Reading a nanobody interface against a Propionibacterium metallo-endopeptidase

The starting design is a nanobody of 118 residues, modelled against an ImmA/IrrE family metallo-endopeptidase from Propionibacterium. Every structure and outcome here is a computed prediction, and none comes from an experiment.

Target sequence: MHLDDERWAVELAVLPGAQAGRVDWARHAVVVDRRLSQVQRRCTVAHELVHVERGPVPDDPWLRTREERAVEAEAARRLIELDALADALAWSDRPAEVAEELWVDVQLLGARVAGLSEGERAWLAERLGEE

Starting nanobody: QVQLVEYGGGSVQAGGYLRLSCVASGSTYDILSIGWYRQAPGKERELVASITLAGRTSYADSVKGRFTISRDNAKNTVYLQMNSLKPEDTAVYYCAAQLLSTFQYGYWGQGTQVTVSS

Predicted structure:
Amino acid sequence: MHLDDERWAVELAVLPGAQAGRVDWARHAVVVDRRLSQVQRRCTVAHELVHVERGPVPDDPWLRTREERAVEAEAARRLIELDALADALAWSDRPAEVAEELWVDVQLLGARVAGLSEGERAWLAERLGEE
Amino acid sequence: QVQLVEYGGGSVQAGGYLRLSCVASGSTYDILSIGWYRQAPGKERELVASITLAGRTSYADSVKGRFTISRDNAKNTVYLQMNSLKPEDTAVYYCAAQLLSTFQYGYWGQGTQVTVSS
């Protein structure tokens, strides 16, 4: 993730409710809740950087939901390479342990596996079945 | 879709043995692991043993040292060798497939009865 382009900053603050992060377009800042764990912060920054690249989220709740899913799927692909996912799955089938090995939260791991194509699933099955 | 069929259940005396098999067919690329569950009357279904595509095994404490899970990839079959059987092992045994896409057990066999007499 690159923040040096376009003068964007990452800031820590206490955010309202359960909000983990947000993009402040006027200030060119990604704001992340300072109470997050290191791994939660990593996942949140990646998610918000994808928002920065894609532009403001639509106001319509239906379109907003679709956009949030697309952003999370892209952030998951950036943080979790397919070969790294295969290596983690080789030693554990428990999502918490797989997420810990990949240094992501379980939600982002869920987004990664949900977004696997048929070809990627076949590749993983063949690789894991080798040994 | 994945289909699972169990074989090998039956009645044995305490101290005896049985070998269960679970044959998988259909979209087997979706399977991350195969698990054996059991459910005794009036009890909740419990995971007994599991084996992943990579061959990693896991066992419930109550069966460690007595049960062995294994797989034959050529036959898409997972086996549960049950030795030193006890009356407490009496249950319906189910084969279940953990899906890659969800990490959840999404497909189940019909079950096979195992009865261990005193």
């Amino acid at each position: 993730m690159h923040l040096d382009d376009e003068r964007w900053a990452v800031e820590l603050a206490v955010l309202p409710g359960a909000q983990a992060g947000r993009v402040d377009w006027a200030r060119h800042a990604v704001v992340v809740d300072r109470r997050l764990s290191q791994v939660q912060r990593r996942c949140t920054v990646a998610h918000e950087l994808v928002h920065v690249e894609r532009g403001p989220v639509p106001d319509d709740p239906w379109l907003r939901t679709r956009e949030e899913r697309a952003v999370e799927a892209e952030a998951a692909r950036r943080l979790i390479e397919l070969d790294a996912l295969a290596d983690a799955l080789a030693w554990s089938d428990r999502p918490a342990e797989v997420a810990e090995e990949l240094w992501v939260d379980v939600q982002l791991l869920g987004a990664r596996v949900a977004g696997l194509s048929e070809g990627e699933r076949a590749w993983l099955a063949e690789r894991l079945g080798e040994e | 879709q994945v289909q699972l069929v169990e074989y090998g259940g039956g009645s044995v005396q305490a101290g005896g043995y049985l070998r269960l098999s679970c044959v998988a067919s259909g979209s087997t690329y979706d399977i991350l692991s195969i698990g054996w569950y059991r459910q005794a009357p009036g009890k909740e279904r419990e995971l007994v043993a599991s084996i992943t595509l990579a061959g990693r095994t896991s066992y419930a404490d109550s069966v460690k040292g007595r049960f062995t899970i294994s797989r034959d990839n050529a036959k898409n079959t997972v086996y549960l060798q049950m030795n030193s059987l006890k009356p407490e092992d009496t249950a319906v045994y189910y084969c279940a497939a953990q899906l890659l896409s969800t990490f959840q057990y999404g497909y189940w066999g019909q079950g096979t009865q195992v009865t261990v007499s005193s």

Residues are numbered sequentially along each chain, without an antibody numbering scheme. All three binding loops meet a mostly helical face of the target. CDR1 reaches the target's Leu89, Asp93, Arg121 and Ala122. CDR2 lies along Ala90, Trp91, Asp93, Ala125 and Leu128, while CDR3 extends from Asp93 and Pro95 to Val113 and Arg121. Each mutant is made from the best design so far, the incumbent, and compared with it. All changes are in the nanobody.

1. The first mutant has valine in place of Phe103, a CDR3 residue nestled among the target's Leu89, Asp93, Pro95, Leu109 and Val113. Would you keep it or drop it? Drop it; predicted binding suffers badly. The model cannot place the mutant reliably. Valine is probably too short to fill the largely hydrophobic hollow that the ring occupies.

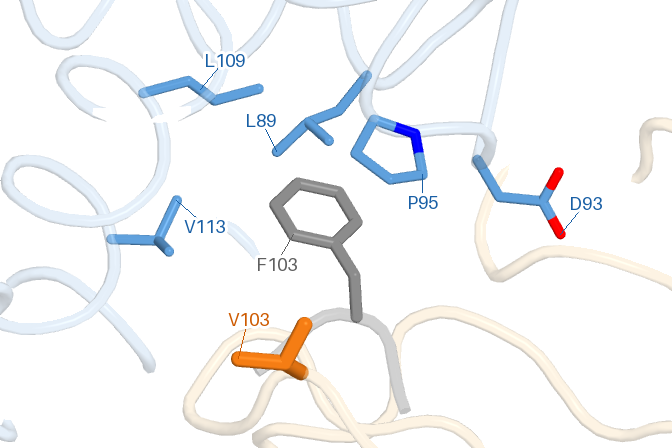
Valine in place of Phe103, overlaid on the earlier pose near Leu89, Pro95, Leu109 and Val113, with the old side chain gray, the new one orange and target residues blue. Here and below, any dashes link polar atoms that lie close in one sampled model; the text counts only contacts that most of the models share.

2. Also in CDR3, Leu100 rests against the target's Arg121. True or false: tyrosine in place of Leu100 would boost predicted affinity? False; it falls sharply, and no dependable binding geometry emerges. A rigid ring with a polar tip may fit poorly where the smaller leucine sits.

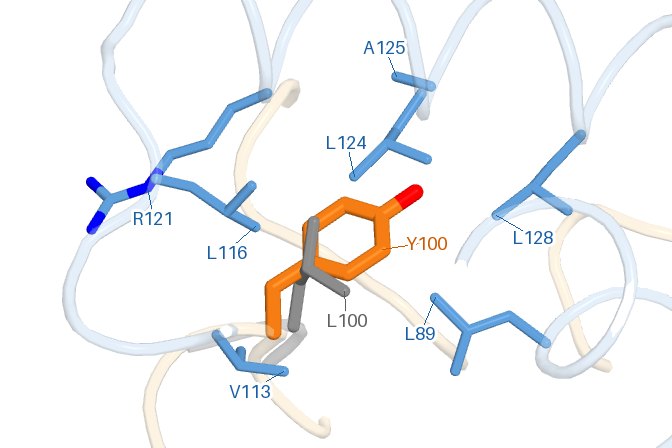
Tyrosine in place of Leu100, with the target's Leu116, Arg121 and Leu124.

3. In CDR2, Ala54 touches the target's Ala90. What does arginine in place of Ala54 do to the modelled strength of the complex? It weakens it greatly, leaving the nanobody's position uncertain. Two alanines in contact suggest a close approach with little room for a long, charged chain.

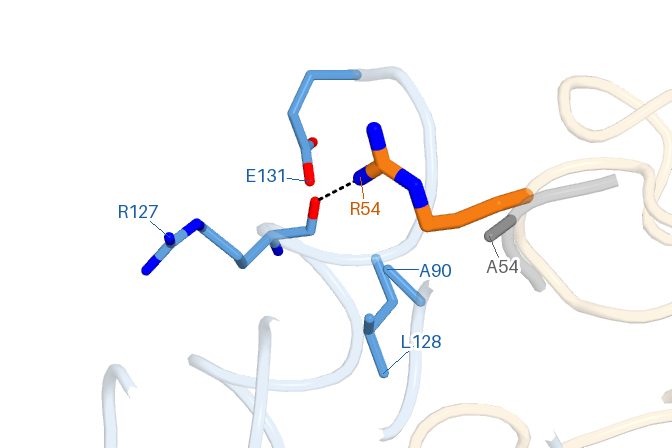
Arginine in place of Ala54, with the target's Ala90, Arg127 and Leu128.

4. Leu32 of CDR1 leans on the target's Leu89 and Asp93. Does valine in place of Leu32 leave predicted binding intact? No, it impairs it, and the mutant has no trustworthy placement. Valine is shorter and branches nearer the backbone, so it may fall short of Leu89.

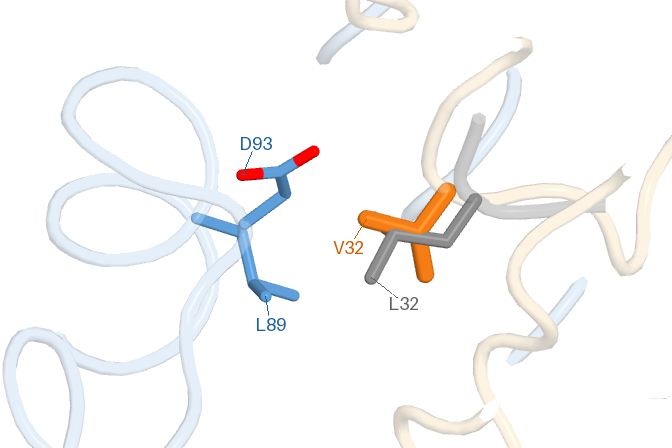
Valine in place of Leu32, beside the target's Leu89 and Asp93.

5. Methionine in place of Leu32 offers the same two target residues a longer, unbranched chain. Would you keep this one? Drop it; computed binding suffers, and the docking is again uncertain. Since both replacements are hydrophobic, leucine's particular shape seems to matter.

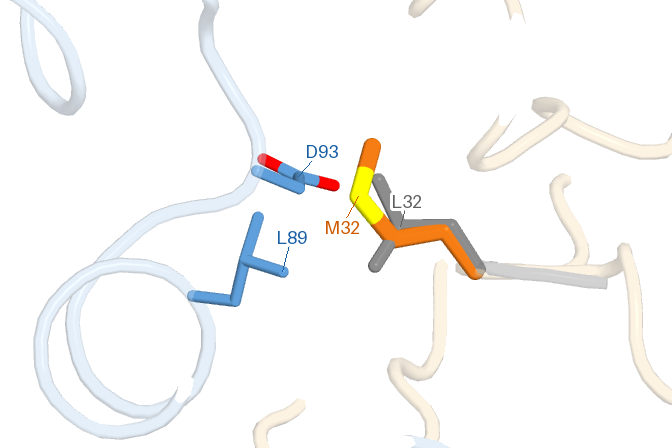
Methionine in place of Leu32, beside the target's Leu89 and Asp93.

6. This mutant has arginine in place of Ser50, alanine in place of Leu53, tyrosine in place of Gln98 and phenylalanine in place of Leu100. In the incumbent, Ser50 grazes the target's Asp93, Leu53 covers Ala125 and Leu128, Gln98 hydrogen-bonds to the Asp93 backbone, and Leu100 meets Arg121. True or false: the set would raise predicted affinity? False; it drops steeply, with no credible arrangement of the complex. A ring at 100 echoes the second mutant, but no single change can be blamed.

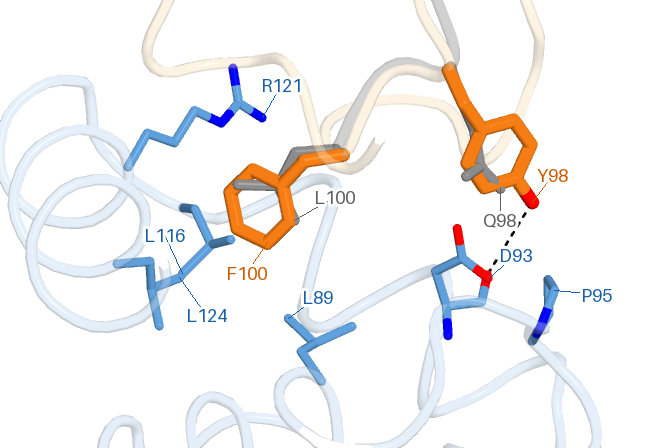
Phenylalanine in place of Leu100 and tyrosine in place of Gln98, with the target's Asp93, Pro95, Arg121 and Leu124.

7. Asparagine in place of Gln98 shortens the CDR3 side chain that bonds to the backbone of the target's Asp93. What does it do to the complex's predicted strength? Nothing notable. Asn98 also hydrogen-bonds to Asp93, so either amide appears to serve. The incumbent retains glutamine.

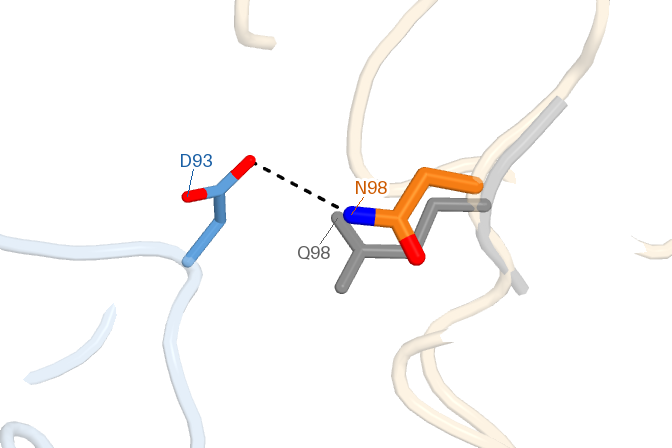
Asparagine in place of Gln98, next to the target's Asp93.

8. Gly55 in CDR2 has no lasting contact with the target. Does arginine in place of Gly55 leave modelled binding intact? Yes, and it improves it greatly. Arg55 hydrogen-bonds to the backbone of the target's Gly129, and Gln98 now also presses against Asp93. Arginine's reach probably adds an anchor at the end of the target helix, near the acidic Glu131. This mutant becomes the incumbent.

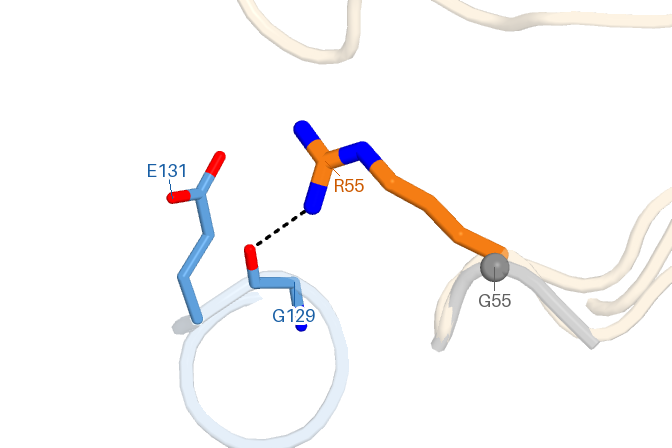
Arginine in place of Gly55, with the target's Gly129 and Glu131.

9. Asp30 in CDR1 forms a salt bridge with the target's Arg121. Would you keep or drop a mutant with asparagine in place of Asp30? Keep it; predicted binding improves. Asn30 still lies against Arg121, and the neighboring Tyr29 gains contact with the target's Ala125. A better seating of the loop may outweigh the lost charge pair. The incumbent now carries Asn30 and Arg55.

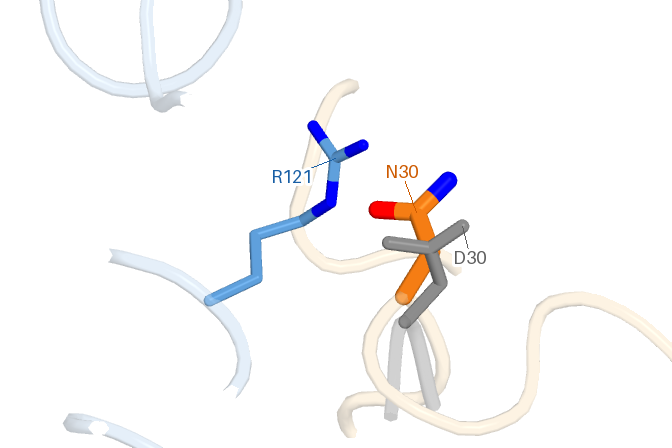
Asparagine in place of Asp30, beside the target's Arg121.

10. Next come lysine in place of Leu32, isoleucine in place of Leu53, aspartate in place of Ser101 and proline in place of Phe103. On the target, Leu32 meets Leu89 and Asp93, Leu53 meets Ala125 and Leu128, Ser101 brushes Val113 and Ala114, and Phe103 fills its hollow. True or false: these would boost computed affinity? False; it plunges, and the model finds no convincing fit. Losing Leu32 and Phe103, each already sensitive alone, is a plausible cause, though neither is isolated here.

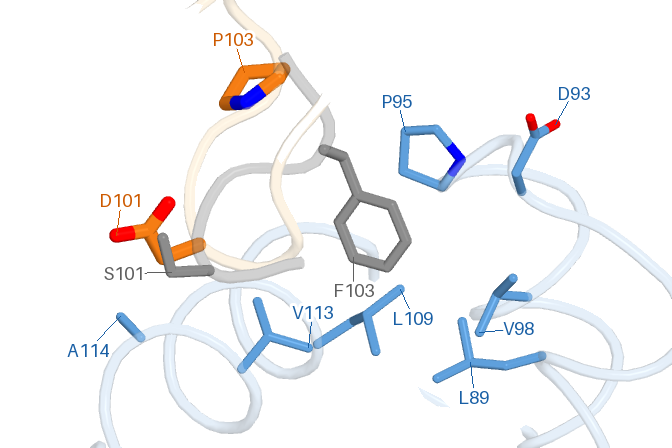
Proline in place of Phe103 and aspartate in place of Ser101, overlaid on the earlier pose near the target's Pro95, Leu109, Val113 and Ala114.

11. Leu53 of CDR2 lies across the target's Ala125 and Leu128. What does arginine in place of Leu53 do to the predicted complex? It weakens it severely. Arg53 keeps both contacts and reaches Gly129, but Ala54 loses touch with the target's Ala90. With these particular neighbors, the longer chain may nudge the loop out of position.

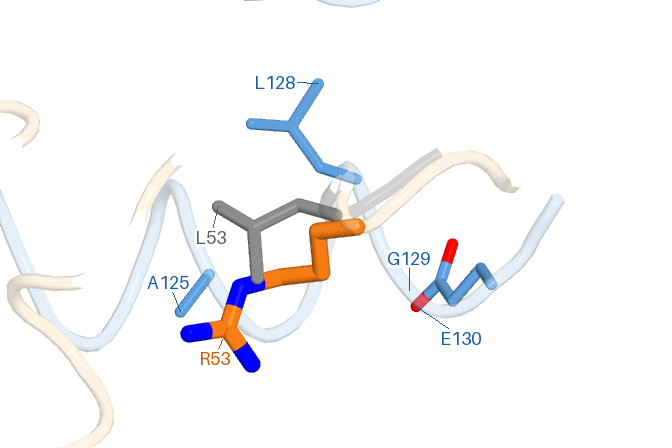
Arginine in place of Leu53, with the target's Ala125, Leu128 and Gly129.

12. Tyr29 of CDR1 spans the target's Arg121, Ala122 and Ala125. Does aspartate in place of Tyr29 leave predicted binding intact? No, it impairs it. Asp29 touches Arg121 and Ala122 but misses Ala125, while Leu100 picks up the target's Leu124. In this setting, the smaller side chain may leave too much of the helix uncovered.

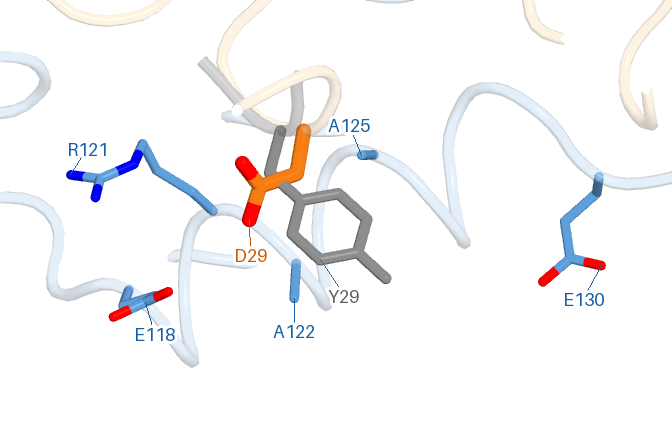
Aspartate in place of Tyr29, with the target's Arg121, Ala122 and Ala125.

13. Thr52 in CDR2 sits against the target's Asp93. Would you keep or drop serine in place of Thr52? Either way; computed binding is about the same. Ser52 only skims Asp93, which suggests that threonine's methyl group adds little. The incumbent stands.

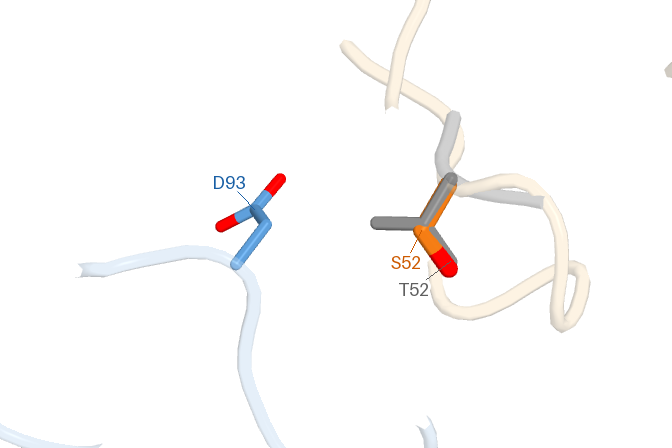
Serine in place of Thr52, next to the target's Asp93.

14. This mutant combines aspartate in place of Tyr29, arginine in place of Leu53, leucine in place of Arg56 and alanine in place of Gly106. Tyr29 and Leu53 lie along the target helix bearing Ala125. Arg56 rests on the target's Trp91 and hydrogen-bonds to its backbone, while Gly106 in CDR3 makes no regular contact. True or false: the combination would boost predicted affinity? True, it goes up, and this becomes the incumbent. Asp29 touches Ala122 and Ala125, Arg53 covers Ala125 and Leu128, and Leu100 gains Leu124. Leu56 stays on Trp91 without the hydrogen bond, and Ala106 remains off the interface. The changes at 29 and 53 each hurt alone, so context matters. Removing Arg56 might ease the crowding of positive charge beside Arg53 and Arg55, but no mutant tests that separately.

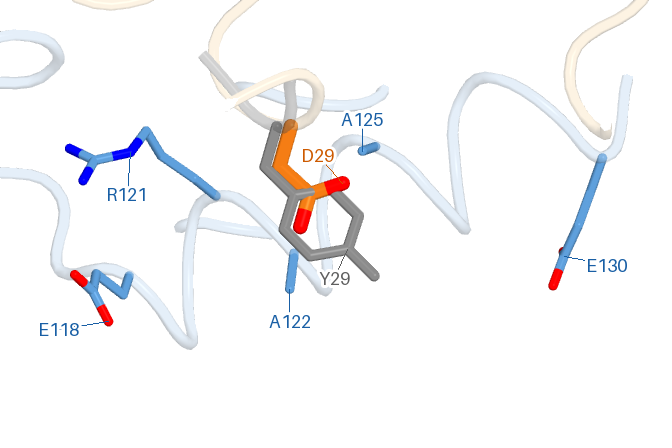
Aspartate in place of Tyr29 in the combined mutant, with the target's Arg121, Ala122 and Ala125.

15. Now consider lysine in place of Arg53, phenylalanine in place of Leu56, tryptophan in place of Leu100 and arginine in place of Thr102. On the target, Arg53 contacts Ala125 and Leu128, Leu56 contacts Trp91, Leu100 lies against Leu116 and Leu124, and Thr102 just reaches Val113. What happens to the complex's modelled strength? It falls a long way, and the nanobody cannot be positioned with confidence. Another ring at 100 is a suspect, although the other changes may contribute.

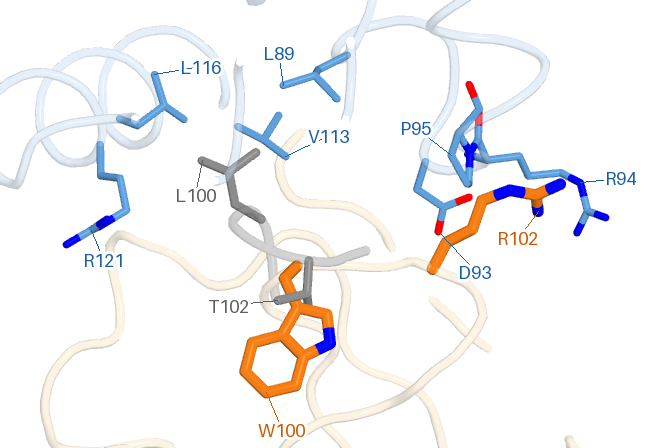
Arginine in place of Thr102 and tryptophan in place of Leu100, overlaid on the earlier pose near the target's Val113, Leu116 and Arg121.

16. Asn30 in CDR1 rests against the target's Arg121. Does leucine in place of Asn30 leave predicted binding intact? No, it impairs it badly. Leu30 still touches Arg121, but Leu100 loses the target's Leu116 and Leu124. A bulkier, nonpolar residue here may disturb how the neighboring CDR3 sits.

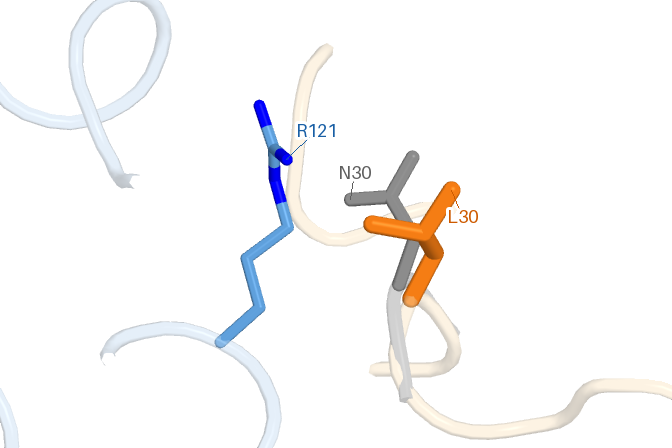
Leucine in place of Asn30, beside the target's Arg121.

The best design overall is the fourteenth mutant: QVQLVEYGGGSVQAGGYLRLSCVASGSTDNILSIGWYRQAPGKERELVASITRARLTSYADSVKGRFTISRDNAKNTVYLQMNSLKPEDTAVYYCAAQLLSTFQYAYWGQGTQVTVSS

It differs from the start by Asp29, Asn30, Arg53, Arg55, Leu56 and Ala106, and is predicted to bind far better. In its confidently modelled interface, Arg55 also forms a salt bridge with the target's Glu131, and Ser33 hydrogen-bonds to the target's Asp93.

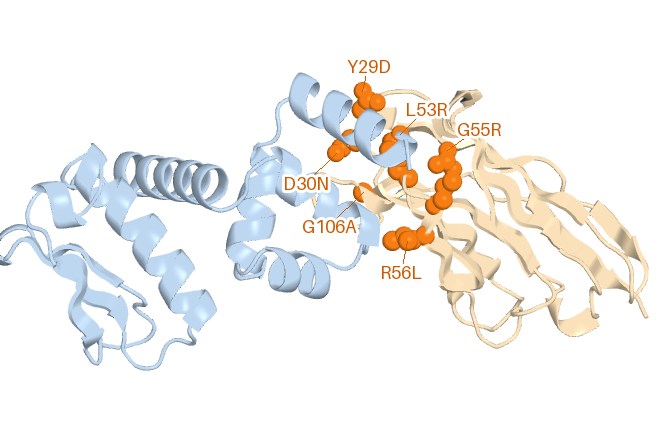
The whole final complex, with the target pale blue, the nanobody pale orange and the side chains that differ from the start as orange spheres.

For this target, the predictions favor a well-fitted hydrophobic core: Phe103 among the target's Leu89, Pro95, Leu109 and Val113, Leu32 against Leu89, and Leu100 against Leu116 and Leu124. Around it, they favor a small residue at 54 facing Ala90, arginine at 55 reaching Gly129 and Glu131, and a neutral amide at 30 beside Arg121. Near the target's Asp93, either amide serves at 98, and threonine or serine at 52. Asp29, Arg53, Leu56 and Ala106 are supported only as a set. The predictions argue against shrinking Phe103, reshaping Leu32, or putting a ring at 100, arginine at 54 or leucine at 30.